Mutating a minibinder against FMN reductase (NADPH)

The target is FMN reductase (NADPH).

Target sequence: MLVVSLSGSPSPKSRSGVVLAHAGRWLQSHGVSVTTLRIRDFNAEDLLFAKFDSPQVLEFVEAVRQADGLLIGTPVYKASFSGALKTLLDLLPERALHGKVVLPLATGGSIAHMLAVDYALKPVLSALKSQEVLHGIFAIDTQITYGDTEEGGTLDEVLTERLNEGLEHFYLSLQHRLQARHKAAGGHLQLAL

Starting minibinder sequence: SDEDEEILREFLRNLRIWIRANIALIIASYLSGEGPSLEEGGRRLIEDVRYRINEFLDYMERR

Here is the predicted structure of the unmutated complex.
Amino acid sequence: MLVVSLSGSPSPKSRSGVVLAHAGRWLQSHGVSVTTLRIRDFNAEDLLFAKFDSPQVLEFVEAVRQADGLLIGTPVYKASFSGALKTLLDLLPERALHGKVVLPLATGGSIAHMLAVDYALKPVLSALKSQEVLHGIFAIDTQITYGDTEEGGTLDEVLTERLNEGLEHFYLSLQHRLQARHKAAGGHLQLAL
Amino acid sequence: SDEDEEILREFLRNLRIWIRANIALIIASYLSGEGPSLEEGGRRLIEDVRYRINEFLDYMERR
Repeated sequence: MLVVSLSGSPSPKSRSGVVLAHAGRWLQSHGVSVTTLRIRDFNAEDLLFAKFDSPQVLEFVEAVRQADGLLIGTPVYKASFSGALKTLLDLLPERALHGKVVLPLATGGSIAHMLAVDYALKPVLSALKSQEVLHGIFAIDTQITYGDTEEGGTLDEVLTERLNEGLEHFYLSLQHRLQARHKAAGGHLQLAL
Repeated sequence: SDEDEEILREFLRNLRIWIRANIALIIASYLSGEGPSLEEGGRRLIEDVRYRINEFLDYMERR
């Protein structure tokens, strides 16, 4: 199984990046290959001016094509996901998310805004033909502690429990899609117990 | 508390917006011919509302 972990934060170190790092380690510990992409590492002019033939954009498109699922992490900016994330999503081909499982991850200052990213992001994912967008995880900024790197950051117990439950559901959804694809191909399928 | 009341009020306002947005998306997806039936979309929305409300309440009880 292959998952793309997409960080939508423009910041060099972000709370949403800490959450994505935890999710990546969890998936890797379950035998999932994770490809990490950060909006911040893309050439900004390529994204802003919609350069569909950018080498970085083409690599992103190919990574998404190969993936079984996506983690999409973003801060809450103006009741929505980051504008930087949108610039990259706009460069995906039609139907790029068809047959893929998506788990959104958002961070913000107040639990009252836990739904904001969800309803802003869903129309975009629907336009890309995603049919399985899971309940996103919303993290409050105070639940997240930086380390020297995003990989070294920590999450409080409440967030960790919720994130791990969401990741279990994500993992099972990935397994279910692989099983369904294998049955359609007429192959022999062995499921882990 | 006054802080808890403010958080609840803001959550409910966002929930109202969220429900309306998801209904519109369900209808648009159905009309596109590539989305679920209106009945299935409605069923998924009800389950999602339940999940989101419970998540909010769990957070408020733990703080």

Nothing here is measured in a lab: all structures and outcomes are computed predictions.

What does S29D, in the binder's first helix, do to the starting design?

Prediction: Modelled binding stays about the same. The mutation trades a small polar side chain for a negative one, but the binder cannot be placed reliably on the target with either, so there are no contacts to compare. The starting design remains the template, the best design so far and the one that receives the next mutation.

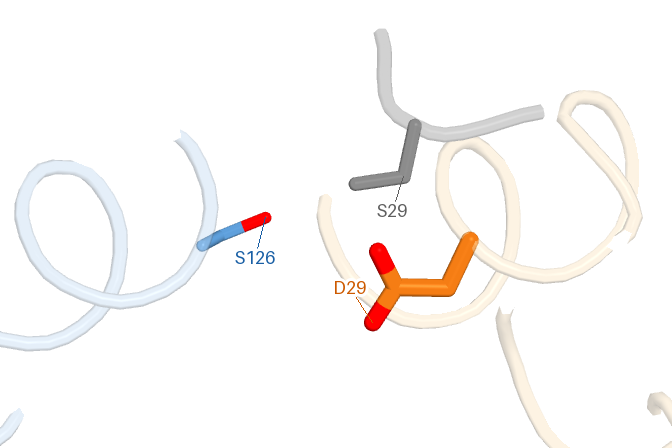
S29D near target Ser126, with the old side chain in gray, the new one in orange and target residues in blue. The close-ups each come from a single predicted structure, whose polar contacts are dashed; the text counts only contacts that most of the models share.

How does E34M/R52Y compare with the template?

Prediction: It is neither a better nor a poorer predicted binder. Replacing the charges at Glu34, in the binder's loop, and Arg52, in its second helix, with more hydrophobic side chains leaves the binding position uncertain. Neither mutation is kept.

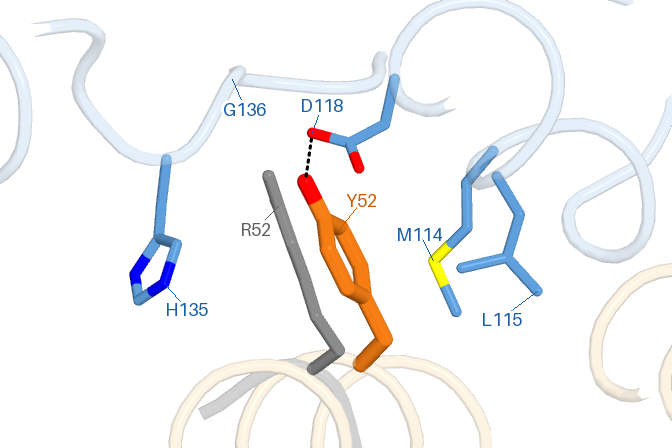
R52Y with target Met114, Leu115, Asp118 and His135.

What happens with R52N?

Prediction: This design is a better predicted binder. It settles into a defined position, with binder Asn52 resting against target Leu115. A short, neutral side chain may fit beside that hydrophobic residue more easily than a long arginine or bulky tyrosine does. R52N joins the template.

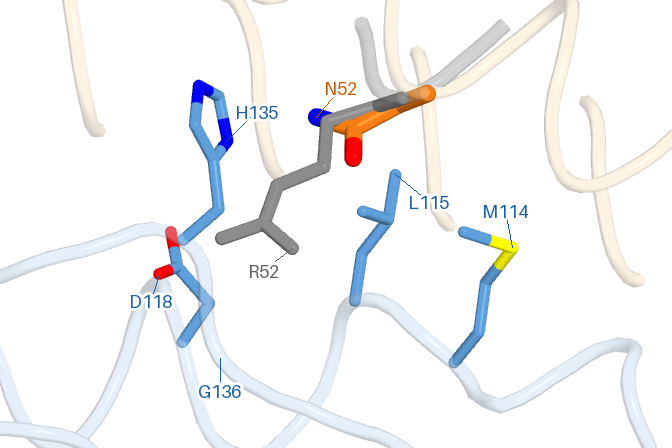
R52N with target Met114, Leu115, Asp118 and His135.

What is the effect of W18Y in the first helix?

Prediction: Expected binding is essentially unchanged. Binder Trp18 lies against target Leu115, Asp118 and Tyr119 and donates a hydrogen bond to Asp118. Tyrosine covers the same three residues without that bond, while new hydrogen bonds join binder Asn14 to target Tyr119 and binder Asn52 to target His135. These may offset the loss. The template keeps Trp18.

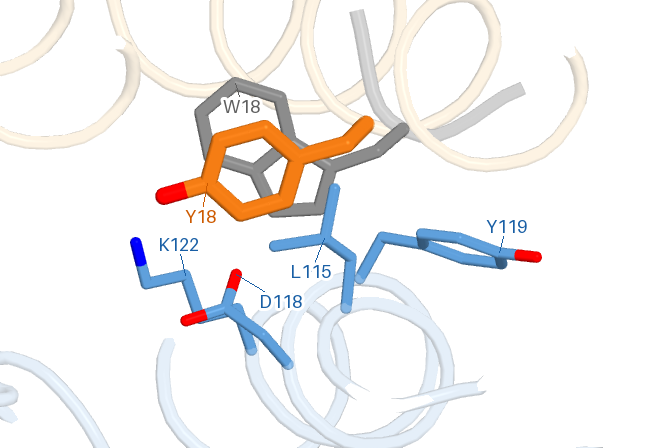
W18Y with target Leu115, Asp118, Tyr119 and Lys122.

How does E10M/E55F, with one mutation in each helix, fare?

Prediction: The design is a comparable predicted binder. Binder Met10 touches target Ala112 just as Glu10 does. Binder Phe55 gives up the salt bridge from Glu55 to target Arg162 and instead lies against target Ile111, Met114 and Arg162, while binder Arg62 loses contact with target Val158. The added hydrophobic packing seems only to balance what is lost, and the template stands.

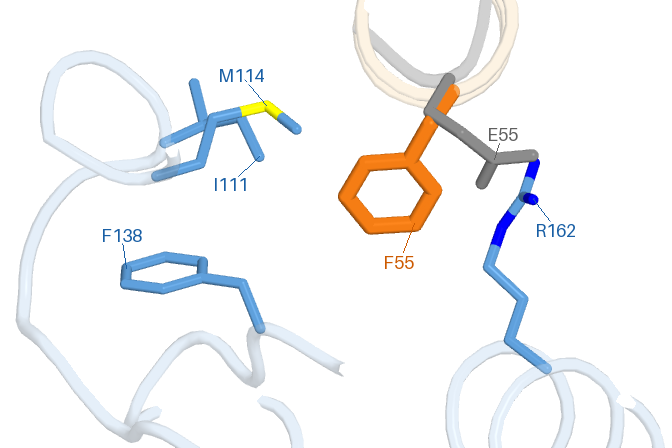
E55F with target Ile111, Met114, Phe138 and Arg162.

What does E55Q do?

Prediction: It makes little difference to computed binding. Glutamine has nearly the shape of glutamate but no charge, so binder Gln55 touches target Met114 and Arg162 without forming a salt bridge. The charge pair therefore appears dispensable. The mutation is not carried forward.

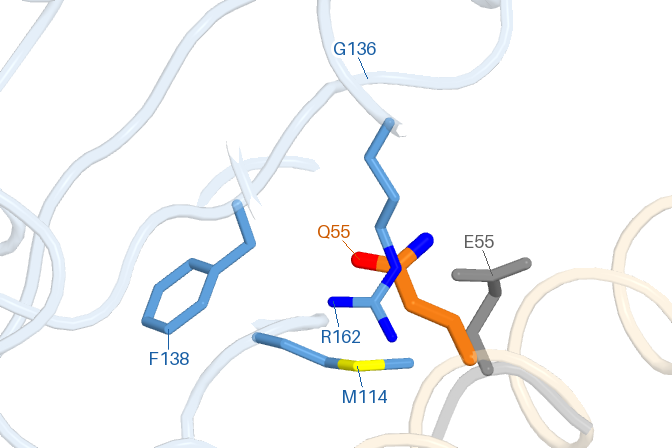
E55Q with target Met114, Phe138 and Arg162.

How does N14H/Y59A compare with the template?

Prediction: It is a far better predicted binder. In the first helix, binder Asn14 makes a hydrogen bond to the backbone of target Ala112. His14 instead hydrogen-bonds to target His113 and Tyr119 and packs against the tyrosine, as suits a ring with two polar nitrogens. In the second helix, binder Tyr59 touches target Ile111 and Ile140, whereas the small Ala59 touches only Ile111.

Binder Ile7, Glu10 and Glu55 also gain contacts, with target Ala112, His113 and Met114 respectively. The histidine may provide an anchor, and removing the tyrosine may let the helices sit closer, but neither mutation is tested alone, so neither can take the credit. Both enter the template.

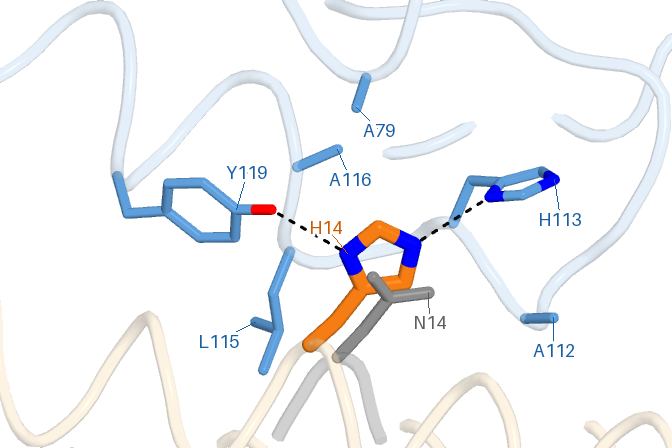
N14H with target Ala112, His113, Leu115 and Tyr119.

What follows from L25F, farther along the first helix?

Prediction: The result is a poorer predicted binder. Binder Leu25 fits against target Lys122 and Pro123, while phenylalanine leaves both and meets target Ser126. Binder His14 still touches target His113, but loses its hydrogen bond there and its packing on target Tyr119. Binder Glu10 also loses target His113. The larger ring may shift the helix enough to disturb these distant contacts. Leu25 stays.

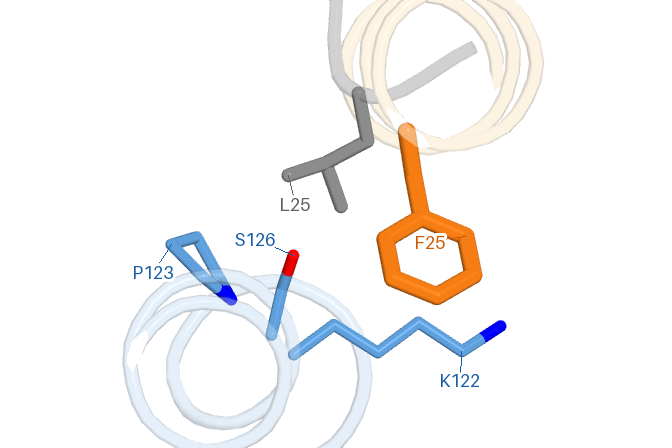
L25F with target Lys122, Pro123 and Ser126.

How does N22D/L25I fare?

Prediction: This is a much poorer predicted binder, with no dependable position on the target. In the template, binder Asn22 hydrogen-bonds to target Lys122, and binder Leu25 packs against that lysine and target Pro123. Aspartate might pair with the lysine, but its charge could also be repelled by target Asp118, and isoleucine branches closer to the backbone than leucine, which could spoil the fit. Either mutation or both may be responsible, and both are dropped.

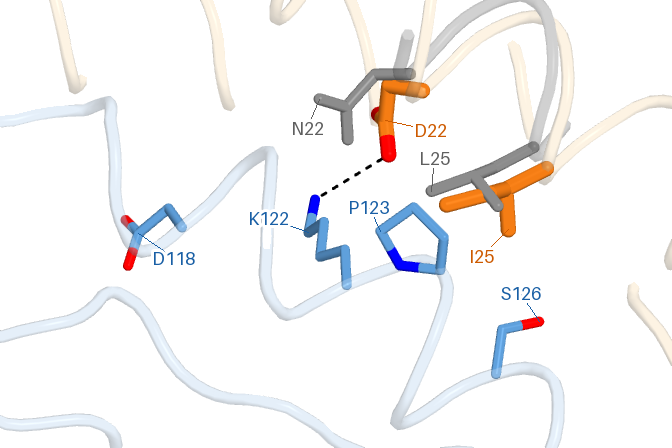
N22D/L25I with target Asp118, Lys122, Pro123 and Ser126.

What is the effect of H14F/W18F?

Prediction: The design is a far poorer predicted binder and can no longer be placed with confidence. Phenylalanine keeps both positions aromatic, but cannot make the hydrogen bonds from binder His14 to target His113 and Tyr119, or from binder Trp18 to target Asp118. Since tyrosine at position 18 is tolerated without its bond, suspicion leans toward position 14, though the pair does not settle the matter. The template is unchanged.

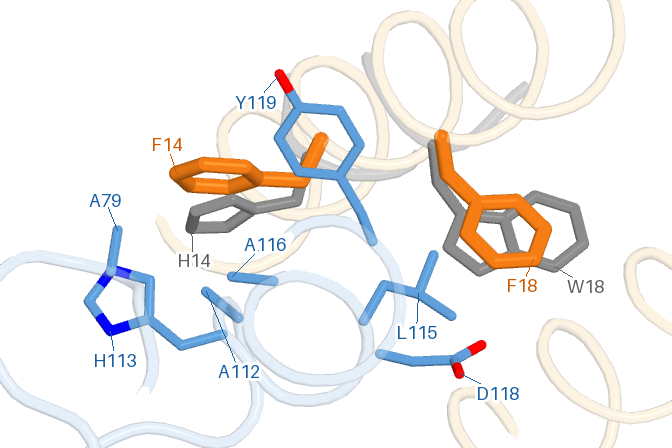
H14F/W18F with target His113, Leu115, Asp118 and Tyr119.

What does F11R do in the first helix?

Prediction: It gives a much poorer predicted binder, one without a defined binding position. Binder Phe11 lies against target Met114 and Leu115, both hydrophobic. Arginine removes the ring and probably forces a charge into this greasy patch, where burying it would be costly. Phe11 is retained.

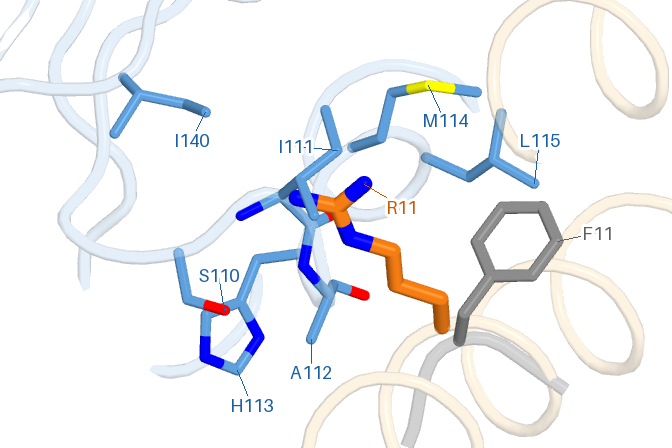
F11R, laid onto the template's pose, with target Ile111, Ala112, Met114 and Leu115.

How does W18Y/S29A compare with the template?

Prediction: It is a poorer predicted binder. Binder Tyr18 again covers target Leu115, Asp118 and Tyr119 without tryptophan's hydrogen bond, and neither serine nor alanine at binder position 29 touches the target consistently. Binder Glu10 loses target His113, binder His14 touches that histidine but no longer hydrogen-bonds to it, and binder Leu25 loses target Pro123. The first helix seems less well seated, though the contacts do not show which mutation causes this. Neither is kept.

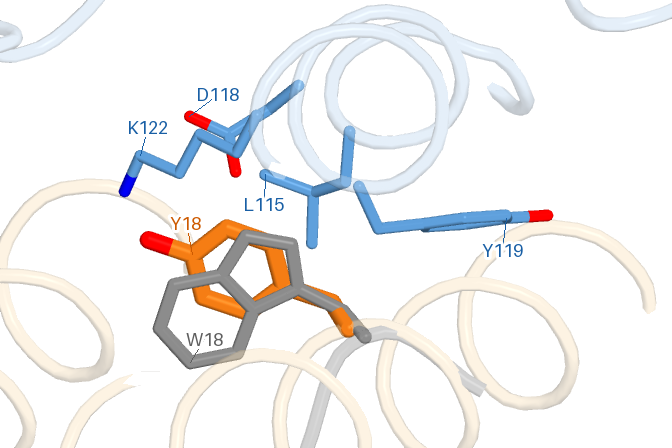
W18Y with target Leu115, Asp118, Tyr119 and Lys122.

What happens with A21V?

Prediction: A21V makes a better predicted binder. Ala21, in the binder's first helix, only grazes target Tyr119, whereas valine packs against both Tyr119 and Pro123. Its two extra methyl groups probably fill a small gap next to these rings. Val21 becomes part of the template.

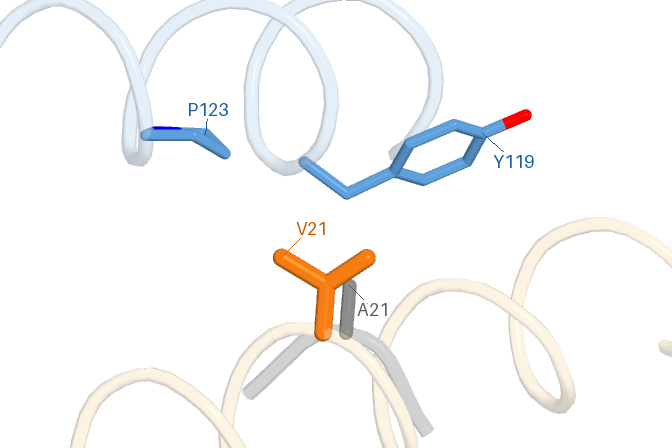
A21V with target Tyr119 and Pro123.

How does L25Y fare?

Prediction: The mutation yields a poorer predicted binder. In this template, binder Leu25 rests on target Lys122. Tyrosine keeps that contact and adds target Ser126, but binder Val21 loses target Pro123. As with phenylalanine, a large ring here appears to gain a contact at the expense of packing elsewhere on the helix. The template keeps leucine.

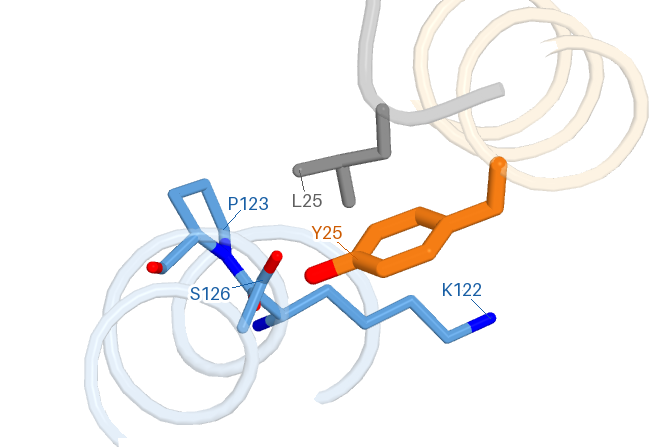
L25Y with target Lys122, Pro123 and Ser126.

What is the effect of I17V in the first helix?

Prediction: The design is about as good a predicted binder as the template. Binder Ile17 and Val17 both touch target Tyr119, so isoleucine's extra methyl group seems to matter little. The mutation is not adopted.

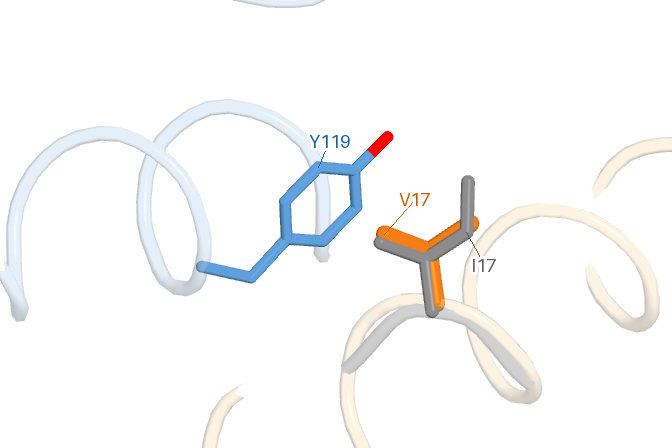
I17V with target Tyr119.

What does W18Y do alone, now that the template carries His14, Val21 and Ala59?

Prediction: Modelled binding is about level with the template's. Tyrosine preserves the packing on target Leu115, Asp118 and Tyr119 and again lacks the hydrogen bond to Asp118. Binder Glu34 gains a hydrogen bond to target Gln131, and binder Asn52 replaces binder Asp48 in bonding to target His135. Aromatic packing thus seems to matter more at position 18 than that particular bond. Trp18 remains.

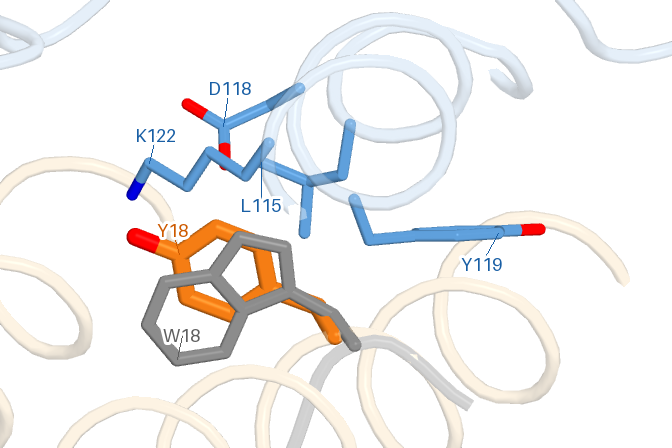
W18Y with target Leu115, Asp118, Tyr119 and Lys122.

The best design overall is N14H/A21V/R52N/Y59A, a far better predicted binder than the starting design, with a confidently modelled interface.

Final sequence: SDEDEEILREFLRHLRIWIRVNIALIIASYLSGEGPSLEEGGRRLIEDVRYNINEFLDAMERR

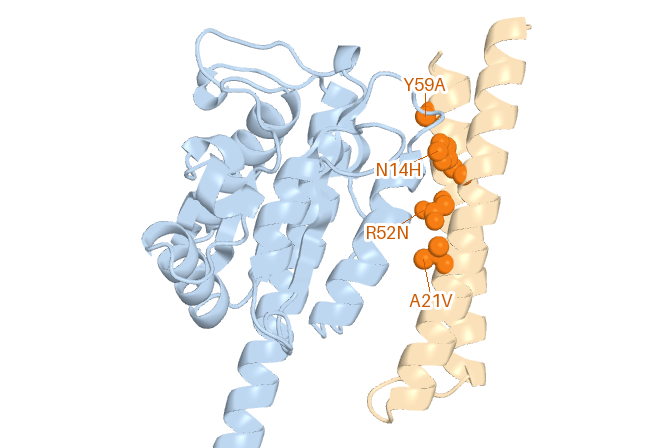
The whole final complex, with the target in pale blue, the binder in pale orange and the side chains that differ from the start as orange spheres.

For this target, the predictions favor a first helix that lays closely fitting side chains along the surface from target Ala112 to Pro123. Binder position 11 suits a hydrophobic residue such as phenylalanine against target Met114 and Leu115. Position 14 appears to suit histidine, which can hydrogen-bond to target His113 and Tyr119, although its gain is seen only together with Ala59. Position 18 takes tryptophan, or tyrosine as a lone substitution. Around target Tyr119, Lys122 and Pro123, the preferred binder residues are modest in size: isoleucine or valine at 17, valine at 21, asparagine at 22 and leucine at 25.

On the second helix, the predictions favor a short, neutral asparagine at binder position 52 beside target Leu115 and, in company with His14, alanine at 59 beside target Ile111. Binder Phe56 covers target Ile111 and Met114, and binder Asp48 and Tyr51 meet target His135, but these positions are untested. Position 55 appears tolerant and does not need its salt bridge.

The predictions weigh against arginine at binder positions 11 and 52, aromatic rings at 25, and the combinations H14F/W18F, N22D/L25I and W18Y/S29A.